# Side-chain replacements in a minibinder against a Globicatella polyketide cyclase family protein

The target was a Globicatella protein of the polyketide cyclase / dehydrase and lipid transport family, or possibly one domain of it.

Target sequence: MEVAKVLNVPIEDVFDAITLSFKQDYYANTDIELVDEEIVEGLTYIKKFGRNNQNSIRLTVKEFKRPTHYCVVYGSNQGKQEIQYQLRAITDKETEVTYIQVYEPAGIFHKANAWIMDKVFAASVKKKIEAQLTGLESFAKTTSQQINTRK

Starting binder, 86 residues: SEEDEKRIIALILKIIGLFLAYLKVTDEPADDEDEEEKKIARAEALKDEIVDTLNELAKLNPELAEFMLIMMAPHFDEEPFKLPKQ

Backbone model:
Amino acid sequence: MEVAKVLNVPIEDVFDAITLSFKQDYYANTDIELVDEEIVEGLTYIKKFGRNNQNSIRLTVKEFKRPTHYCVVYGSNQGKQEIQYQLRAITDKETEVTYIQVYEPAGIFHKANAWIMDKVFAASVKKKIEAQLTGLESFAKTTSQQINTRK
Amino acid sequence: SEEDEKRIIALILKIIGLFLAYLKVTDEPADDEDEEEKKIARAEALKDEIVDTLNELAKLNPELAEFMLIMMAPHFDEEPFKLPKQ
């Protein structure tokens, strides 16, 4: 599944916003405040779900290449869901963001089930991701002055 | 067993229906703080029921339950690009 949108935000500000969102999620699940240099391939943490955190999933950073590539993987040896953001500067003030979601099944059984679930969910998930990219634009604009100490 | 297979299918269909309902609720606009709270509460209730149903499925087929969690988990975060409320 792939969704692309042009945001009226410079590429570094978009990537900084994605980075901030990742650091916030990492902190929410680990109580550890990361710095950017610590976000590297292989960085892993556990996300918890449910009423009493009764379910969990491993999240692993697969790629973190400022300012163009962000990739994380949810899952285990049973199967993996890969989430990518790929950024391309259109102009100094406009960035194309491509969200890519790929499921890698552990075997043929899960490949068939993933196809069925994609057929059932595709429209609803695509709509949610389009709204998510609109939210990214707003978030990047709101947070840019707080992040721009990197000049 | 055949009875376990029928139960597994029923649990899968239930989880699919709950997840579609979850996606629909989380996509609804909220015009004020009261409606936003109601939307969040409905979404959390659906997510809790999905997790409860996954735990039932895990008793019969833990690998399938993990597969379904992996497929849904990226979408359980309410909105990754909202300012934190605390």
């Amino acid at each position: 599944m792939e969704v692309a949108k042009v945001l009226n935000v410079p590429i570094e500000d978009v990537f900084d916003a994605i980075t901030l969102s990742f650091k916030q999620d990492y902190y929410a699940n680990t109580d550890i405040e990361l710095v950017d240099e610590e976000i590297v391939e292989g960085l892993t943490y556990i996300k918890k779900f449910g009423r009493n955190n009764q379910n969990s999933i491993r999240l692993t950073v697969k790629e973190f290449k400022r300012p163009t590539h962000y990739c994380v993987v949810y899952g285990s040896n049973q199967g993996k869901q890969e989430i990518q953001y790929q950024l391309r500067a259109i102009t100094d003030k406009e960035t194309e963001v491509t969200y890519i979601q790929v499921y890698e099944p552990a075997g043929i059984f899960h490949k068939a089930n993933a196809w069925i679930m994609d057929k059932v969910f595709a429209a609803s998930v695509k709509k949610k991701i389009e709204a998510q990219l609109t939210g990214l634009e707003s978030f990047a604009k709101t947070t840019s002055q707080q992040i721009n100490t990197r000049k | 067993s055949e009875e376990d297979e029928k139960r597994i299918i029923a649990l899968i269909l239930k989880i699919i229906g709950l997840f579609l309902a979850y996606l629909k609720v989380t996509d609804e606009p909220a015009d004020d703080e009261d409606e936003e709270e109601k939307k969040i509460a409905r979404a959390e209730a659906l997510k809790d029921e999905i997790v409860d149903t996954l735990n039932e499925l895990a008793k019969l087929n833990p690998e399938l339950a993990e597969f379904m969690l992996i497929m849904m988990a990226p979408h359980f975060d309410e909105e990754p690009f909202k300012l934190p409320k605390q």

The site combined target strands, bearing Phe49, Ile57, Tyr74 and Gln81, with helices bearing Met117, Phe121 and Phe139. The binder met it with three helices and a C-terminal loop.

All structures and outcomes described here were computed, not measured. Each trial modified the running best, and its replacements were carried forward only where stated.

## Trial 1: D27A/I70L

Binder Asp27, in helix 1, formed a salt bridge with target Lys127, while Ile70, in helix 3, lay against target Ile57, Gln81 and Tyr103. The variant was predicted to be strongly affinity-enhancing and became the running best.

Ala27 touched target Lys127 and Lys128, Leu70 reached target Tyr74 and Gln78, and binder Glu66 gained a hydrogen bond to that glutamine. Better seating of the helices may have outweighed the lost salt bridge, though neither replacement was tested alone.

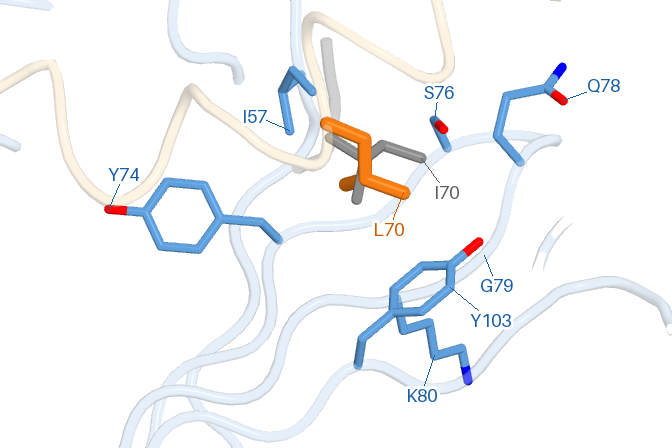
I70L, with the old side chain gray, the new one orange, and target residues including Ile57, Tyr74 and Gln78 blue. Throughout, dashed lines are the polar contacts of just the one model drawn; some don't hold up in repeat predictions, and the text doesn't count them.

## Trial 2: L23K/F67Y

Binder Leu23, in helix 1, touched target Ser124, Val125 and Lys128; Phe67, in helix 3, nestled among target Tyr103, Ala114 and Met117. Introduced together, the replacements were a large predicted setback for binding. No reliable pose emerged. A charge or hydroxyl may have been costly in these greasy contacts.

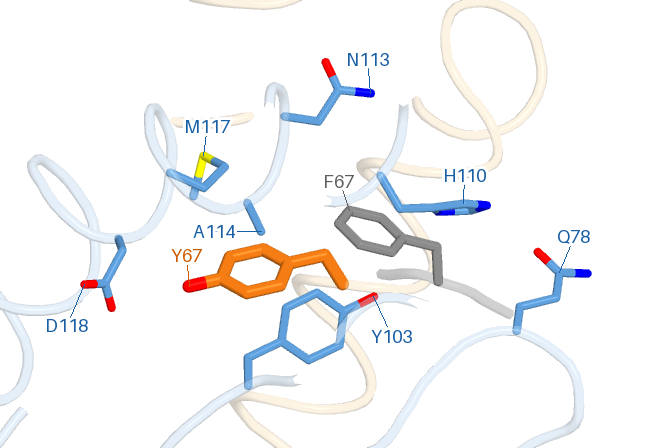
F67Y with target Tyr103, His110, Ala114 and Met117.

## Trial 3: P80T/F81G

In the binder's loop, the Pro80 backbone hydrogen-bonded to target Ser21, and Phe81 sat among target Ile18, Tyr85, Leu136 and Phe139. Engineered into the running best, the pair roughly preserved predicted binding. Neither new residue kept a stable contact, suggesting that this stretch contributed less than its packing implied.

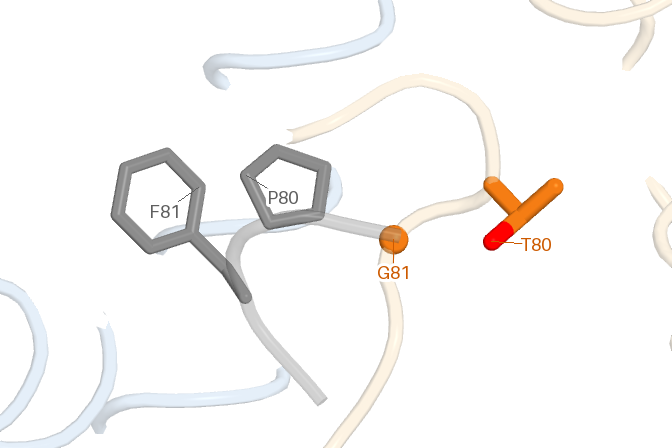
P80T/F81G, with the old binder superimposed on the new pose.

## Trial 4: A73I/F81I

Binder Ala73, ending helix 3, touched target Phe49, while Phe81 occupied the patch around target Leu136. In predicted binding, the variant was impaired.

Ile73 added contacts with target Ile57 and Tyr74, but binder Leu69 and Leu70 lost hold of that isoleucine. Ile81 retained only target Leu136. Since removing Phe81 had been tolerated, crowding by the branched Ile73 seemed the likelier cause.

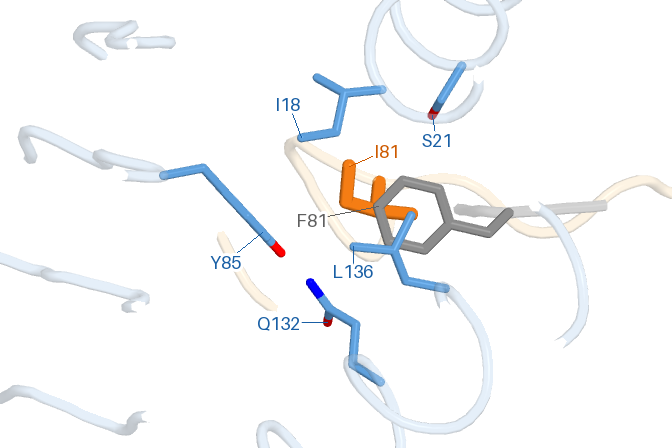
F81I with target Ile18, Tyr85 and Leu136, the old binder superimposed on the new pose.

## Trial 5: V51H/D52W

In binder helix 2, Val51 rested on target Phe49 and Gly50, and Asp52 paired with target Arg51. Computed binding was essentially unaltered. His51 kept the packing and hydrogen-bonded to target Asn55, perhaps offsetting the lost salt bridge; Trp52 only grazed target Gln54.

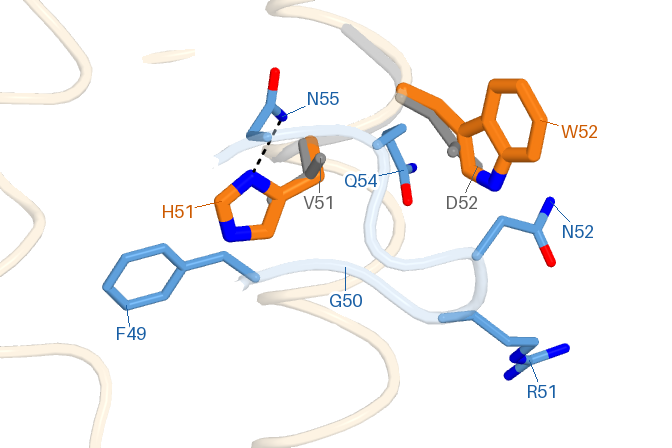
V51H/D52W with target Phe49, Arg51, Gln54 and Asn55.

## Trial 6: L70I/M71Y

Binder Leu70 contacted target Ile57 and Tyr74, and neighbouring Met71 touched target Tyr103, Ala114 and Met117. With both replaced, recognition was expected to continue much as before. Ile70 lost target Tyr74, while Tyr71 hydrogen-bonded to target Asp118. Those bonds may have compensated for the reversion, or either aliphatic residue may have suited position 70.

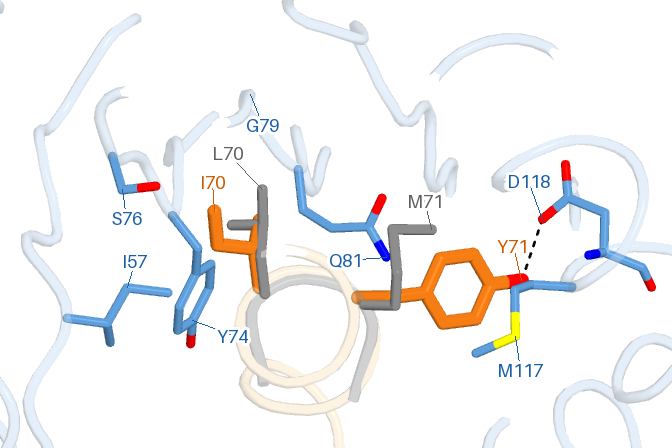
L70I/M71Y with target Ile57, Tyr74, Met117 and Asp118.

## Trial 7: L23E/E66Y

Binder Leu23 lay against target Ser124, Val125 and Lys128, and Glu66, in helix 3, hydrogen-bonded to target Gln78. The variant was modelled as sharply affinity-lowering.

Glu23 formed a salt bridge with target Lys128 but lost the other packing, and Tyr66 bonded to the target backbone at Ser76 and Gly79. Together with the Lys23 variant, this suggested that position 23 needed a nonpolar residue, although neither charge was tested alone.

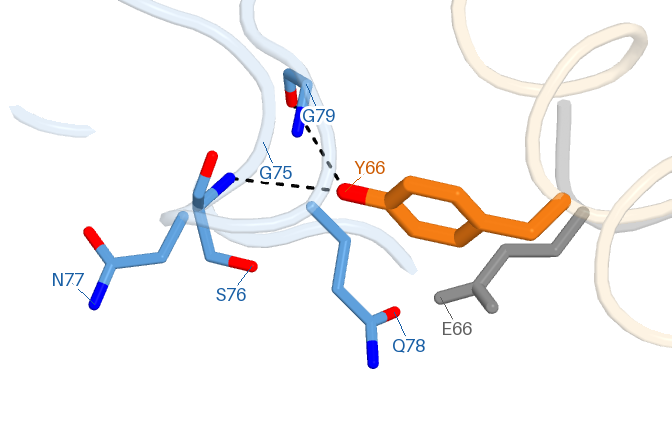
E66Y with target Ser76, Gln78 and Gly79.

## Trial 8: P74A/F76S

Just beyond helix 3, binder Pro74 fitted against target Tyr74, Gln81 and Ile83, and Phe76 against target Phe49. These replacements were a major setback for predicted binding, leaving the binder's placement uncertain. Smaller side chains and a more flexible loop plausibly weakened the packing.

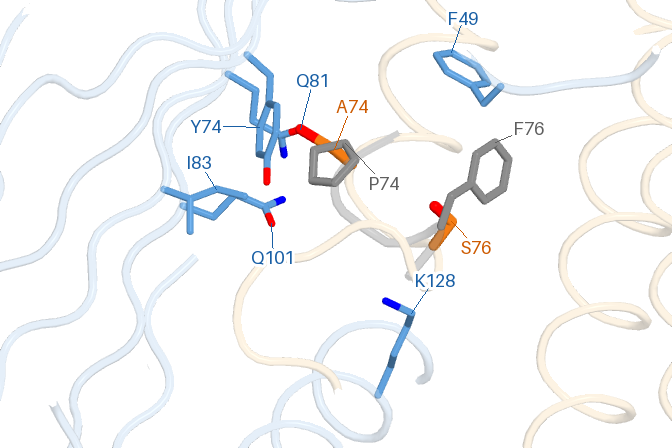
P74A/F76S with target Phe49, Tyr74, Gln81 and Ile83.

## Trial 9: V51I/F81G

Binder Val51 touched target Phe49 and Gly50, and Phe81 lay among target Ile18, Leu136 and Phe139. Built into the running best, the pair left modelled binding about the same. Ile51 reproduced valine's contacts, while Gly81 merely brushed target Gly135 and Leu136. Again the ring appeared dispensable.

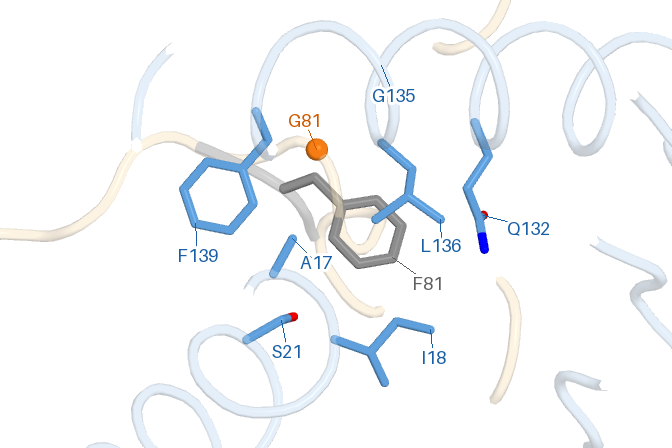
F81G with target Ile18, Leu136 and Phe139.

## Trial 10: D48N/K82R

Binder Asp48, in helix 2, had no persistent target contact, and loop residue Lys82 skimmed target Gln24 and Phe139. Predicted binding was effectively unchanged. Asn48 and Arg82 remained equally peripheral, which probably explained the tolerance.

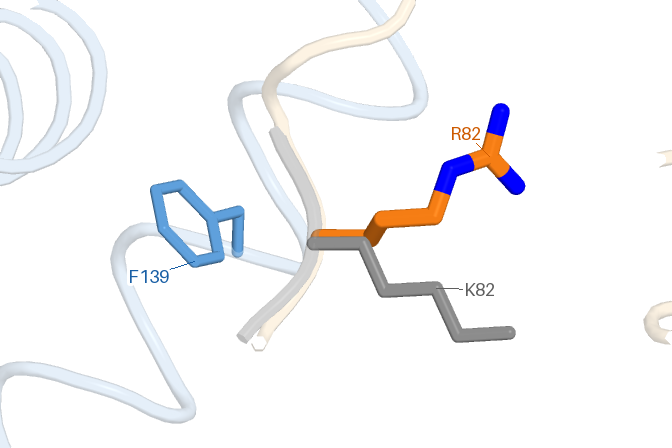
K82R with target Phe139.

## Trial 11: F76E/D77N

In the binder's loop, Phe76 leaned on target Phe49, and Asp77 sat near the similarly charged target Asp25. Tighter binding was computed for this variant, which became the running best.

Glu76 still touched target Phe49 and added a salt bridge to target Lys47, while Asn77 removed a negative charge. Binder Lys47 and Ile50 also settled against target Phe49. Better charge matching was a plausible reason, although Glu76 itself lay near target Asp25.

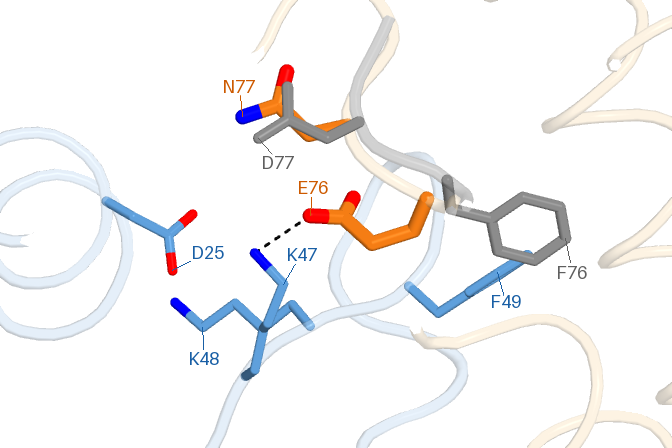
F76E/D77N with target Asp25, Lys47 and Phe49.

## Trial 12: K47R/N55I

In helix 2, binder Lys47 lay along target Phe49 and Gly50, and binder Asn55 hydrogen-bonded to target Gln54 and Asn55. The pair was predicted to lower affinity greatly, and no dependable pose was found. An isoleucine side chain could not supply those hydrogen bonds, a possible cause, though arginine may also have contributed.

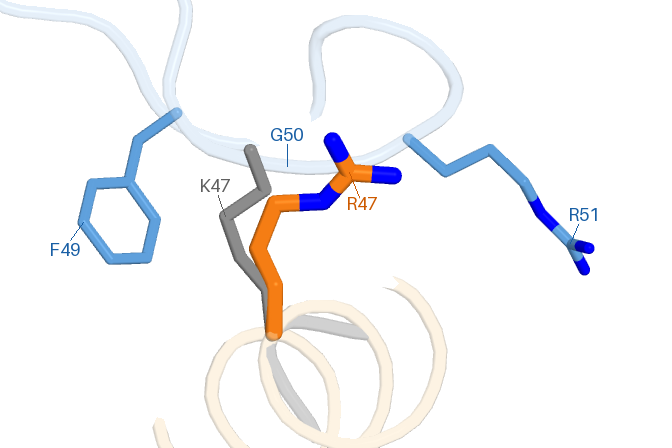
K47R overlaid on the earlier pose, with target Phe49, Gly50 and Arg51.

## Trial 13: L20A/L70Y

Binder Leu20, in helix 1, touched target Phe121, and Leu70 was enclosed by target residues including Ile57, Tyr74 and Tyr103. In this binder, the replacements were a severe predicted setback. The complex was too uncertain to read, but tyrosine may have overfilled its space while alanine gave up hydrophobic contact.

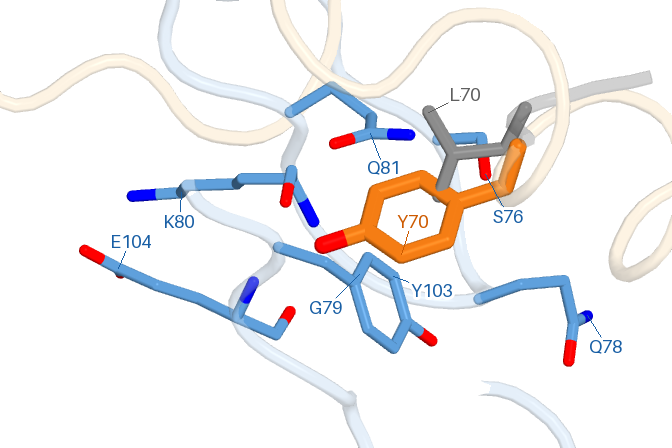
L70Y overlaid on the earlier pose, with target Gln78, Gln81 and Tyr103.

## Trial 14: V51L/H75F

Binder Val51 touched target Phe49; loop residue His75 hydrogen-bonded to target Gln101 and lay against target Lys128 and Ile129. Placed in the running best, the pair broadly preserved computed binding. Leu51 reached target Asn55, and Phe75 added target Val125, perhaps making up in packing for the lost hydrogen bond.

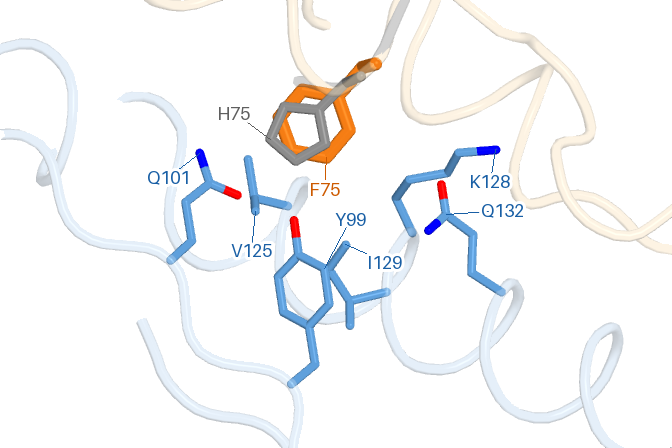
H75F with target Gln101, Val125, Lys128 and Ile129.

## Trial 15: M71R/F81N

Binder Met71 rested against target Gln81, Tyr103 and Ala114, and Phe81 against the patch around target Leu136. Predicted binding was badly impaired, with no trustworthy pose. Given the earlier tolerance of binder Tyr71 and Gly81, burying arginine's charge was the stronger suspect.

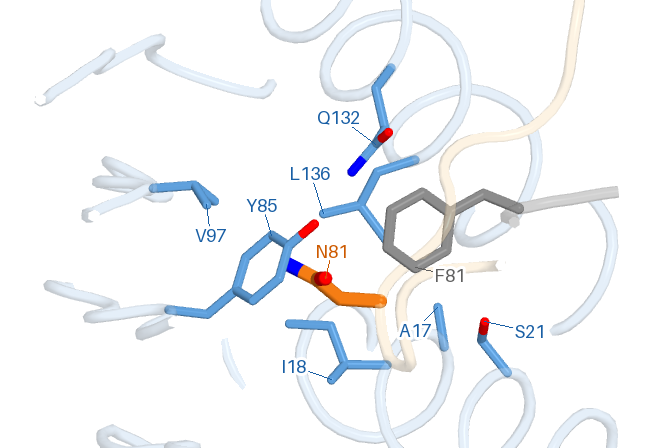
F81N overlaid on the earlier pose, with target Ile18, Tyr85 and Leu136.

## Trial 16: K47W/E63T

Binder Lys47 contacted target Phe49 and Gly50, while Glu63, in helix 3, scarcely reached target Gln78. Computed binding was much weaker.

Trp47 kept only target Phe49, which binder Ile50 no longer touched. Thr63 stayed marginal, and binder Glu66 lost its hydrogen bond to target Gln78. Either replacement may have unsettled its neighbours, but the contacts did not clearly explain so large a drop.

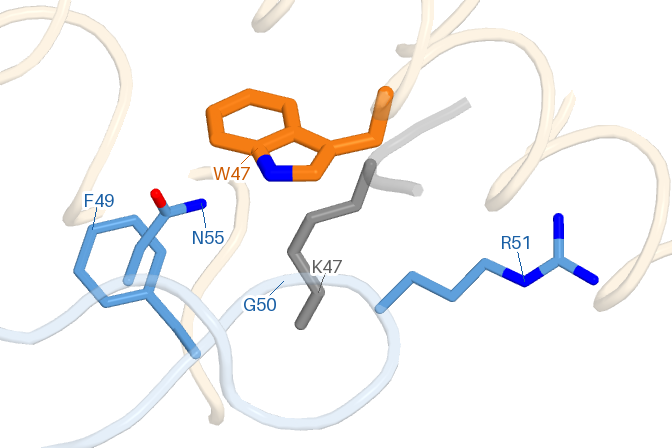
K47W with target Phe49, Gly50 and Arg51.

## Trial 17: H75Q/F81G

Binder His75 lay among target Gln101, Lys128 and Ile129, and Phe81 among target Ile18, Tyr85 and Leu136. With these replacements, recognition was expected to deteriorate greatly, and the binder found no convincing placement. Because Gly81 had been tolerated, albeit in an earlier running best, losing the ring at position 75 seemed the likelier cause.

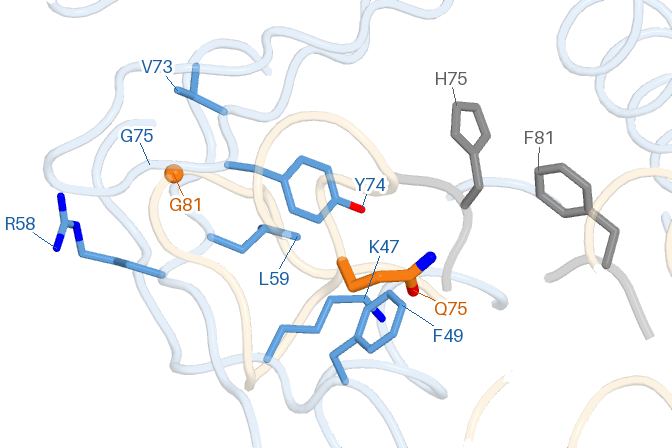
H75Q/F81G overlaid on the earlier pose, with target Lys47, Phe49 and Tyr74.

## Trial 18: V51E/E63L

Binder Val51 sat on target Phe49, and Glu63 lightly touched target Gln78. The variant was predicted to be strongly affinity-lowering, without a well-defined pose. Position 51 had accepted histidine, isoleucine and leucine, so a charge beside the target's ring may have been the problem. However, both variants lacking Glu63 fared poorly, so its loss could also have mattered.

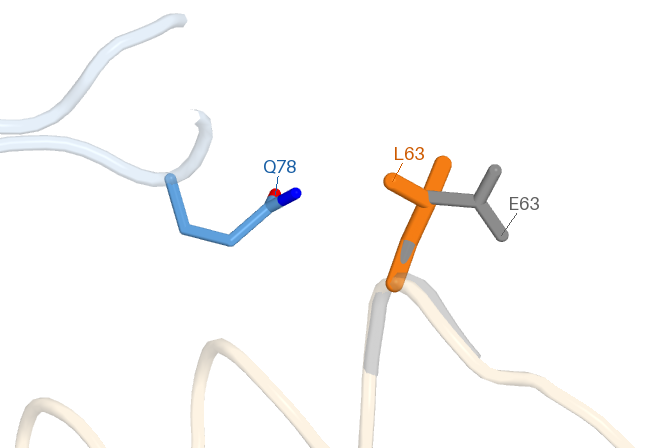
E63L overlaid on the earlier pose, with target Gln78.

## The design carrying D27A/I70L/F76E/D77N

The best design overall came from trial 11. Its predicted binding was far better than that of the start, and its interface was confidently modelled.

Final sequence: SEEDEKRIIALILKIIGLFLAYLKVTAEPADDEDEEEKKIARAEALKDEIVDTLNELAKLNPELAEFMLLMMAPHENEEPFKLPKQ

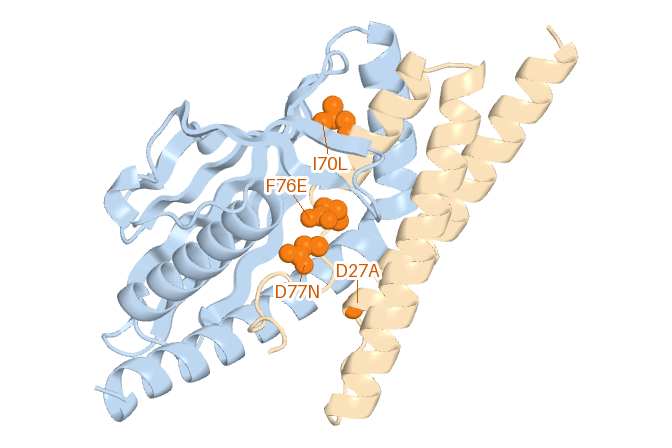
The final complex, with the target pale blue, the binder pale orange and the D27A/I70L/F76E/D77N side chains as orange spheres.

## What the target wanted from a binder

The predictions favored a hydrophobic core of binder Phe67, Leu70, Met71 and Pro74 against target Ile57, Tyr74, Tyr103 and Met117, with an aliphatic residue at binder position 70, an uncharged one at 71, a small one at 73 and a ring at 75. Binder helix 1 did best with nonpolar Leu20, Leu23 and Ala27, and helix 2 with Lys47, an uncharged residue at 51 and hydrogen-bonding Asn55. At the polar edges, the favored design placed Glu66 by target Gln78, Glu76 by target Lys47 and neutral Asn77 by target Asp25. Binder positions 48, 52 and 80 to 82 appeared more forgiving.

Because replacements came in pairs, these preferences remained inferences. On that footing, the predictions argued against charges at binder positions 23, 51 and 71, extra bulk at 47, 70 and 73, and giving up Asn55, Glu63, Pro74 or the ring at 75.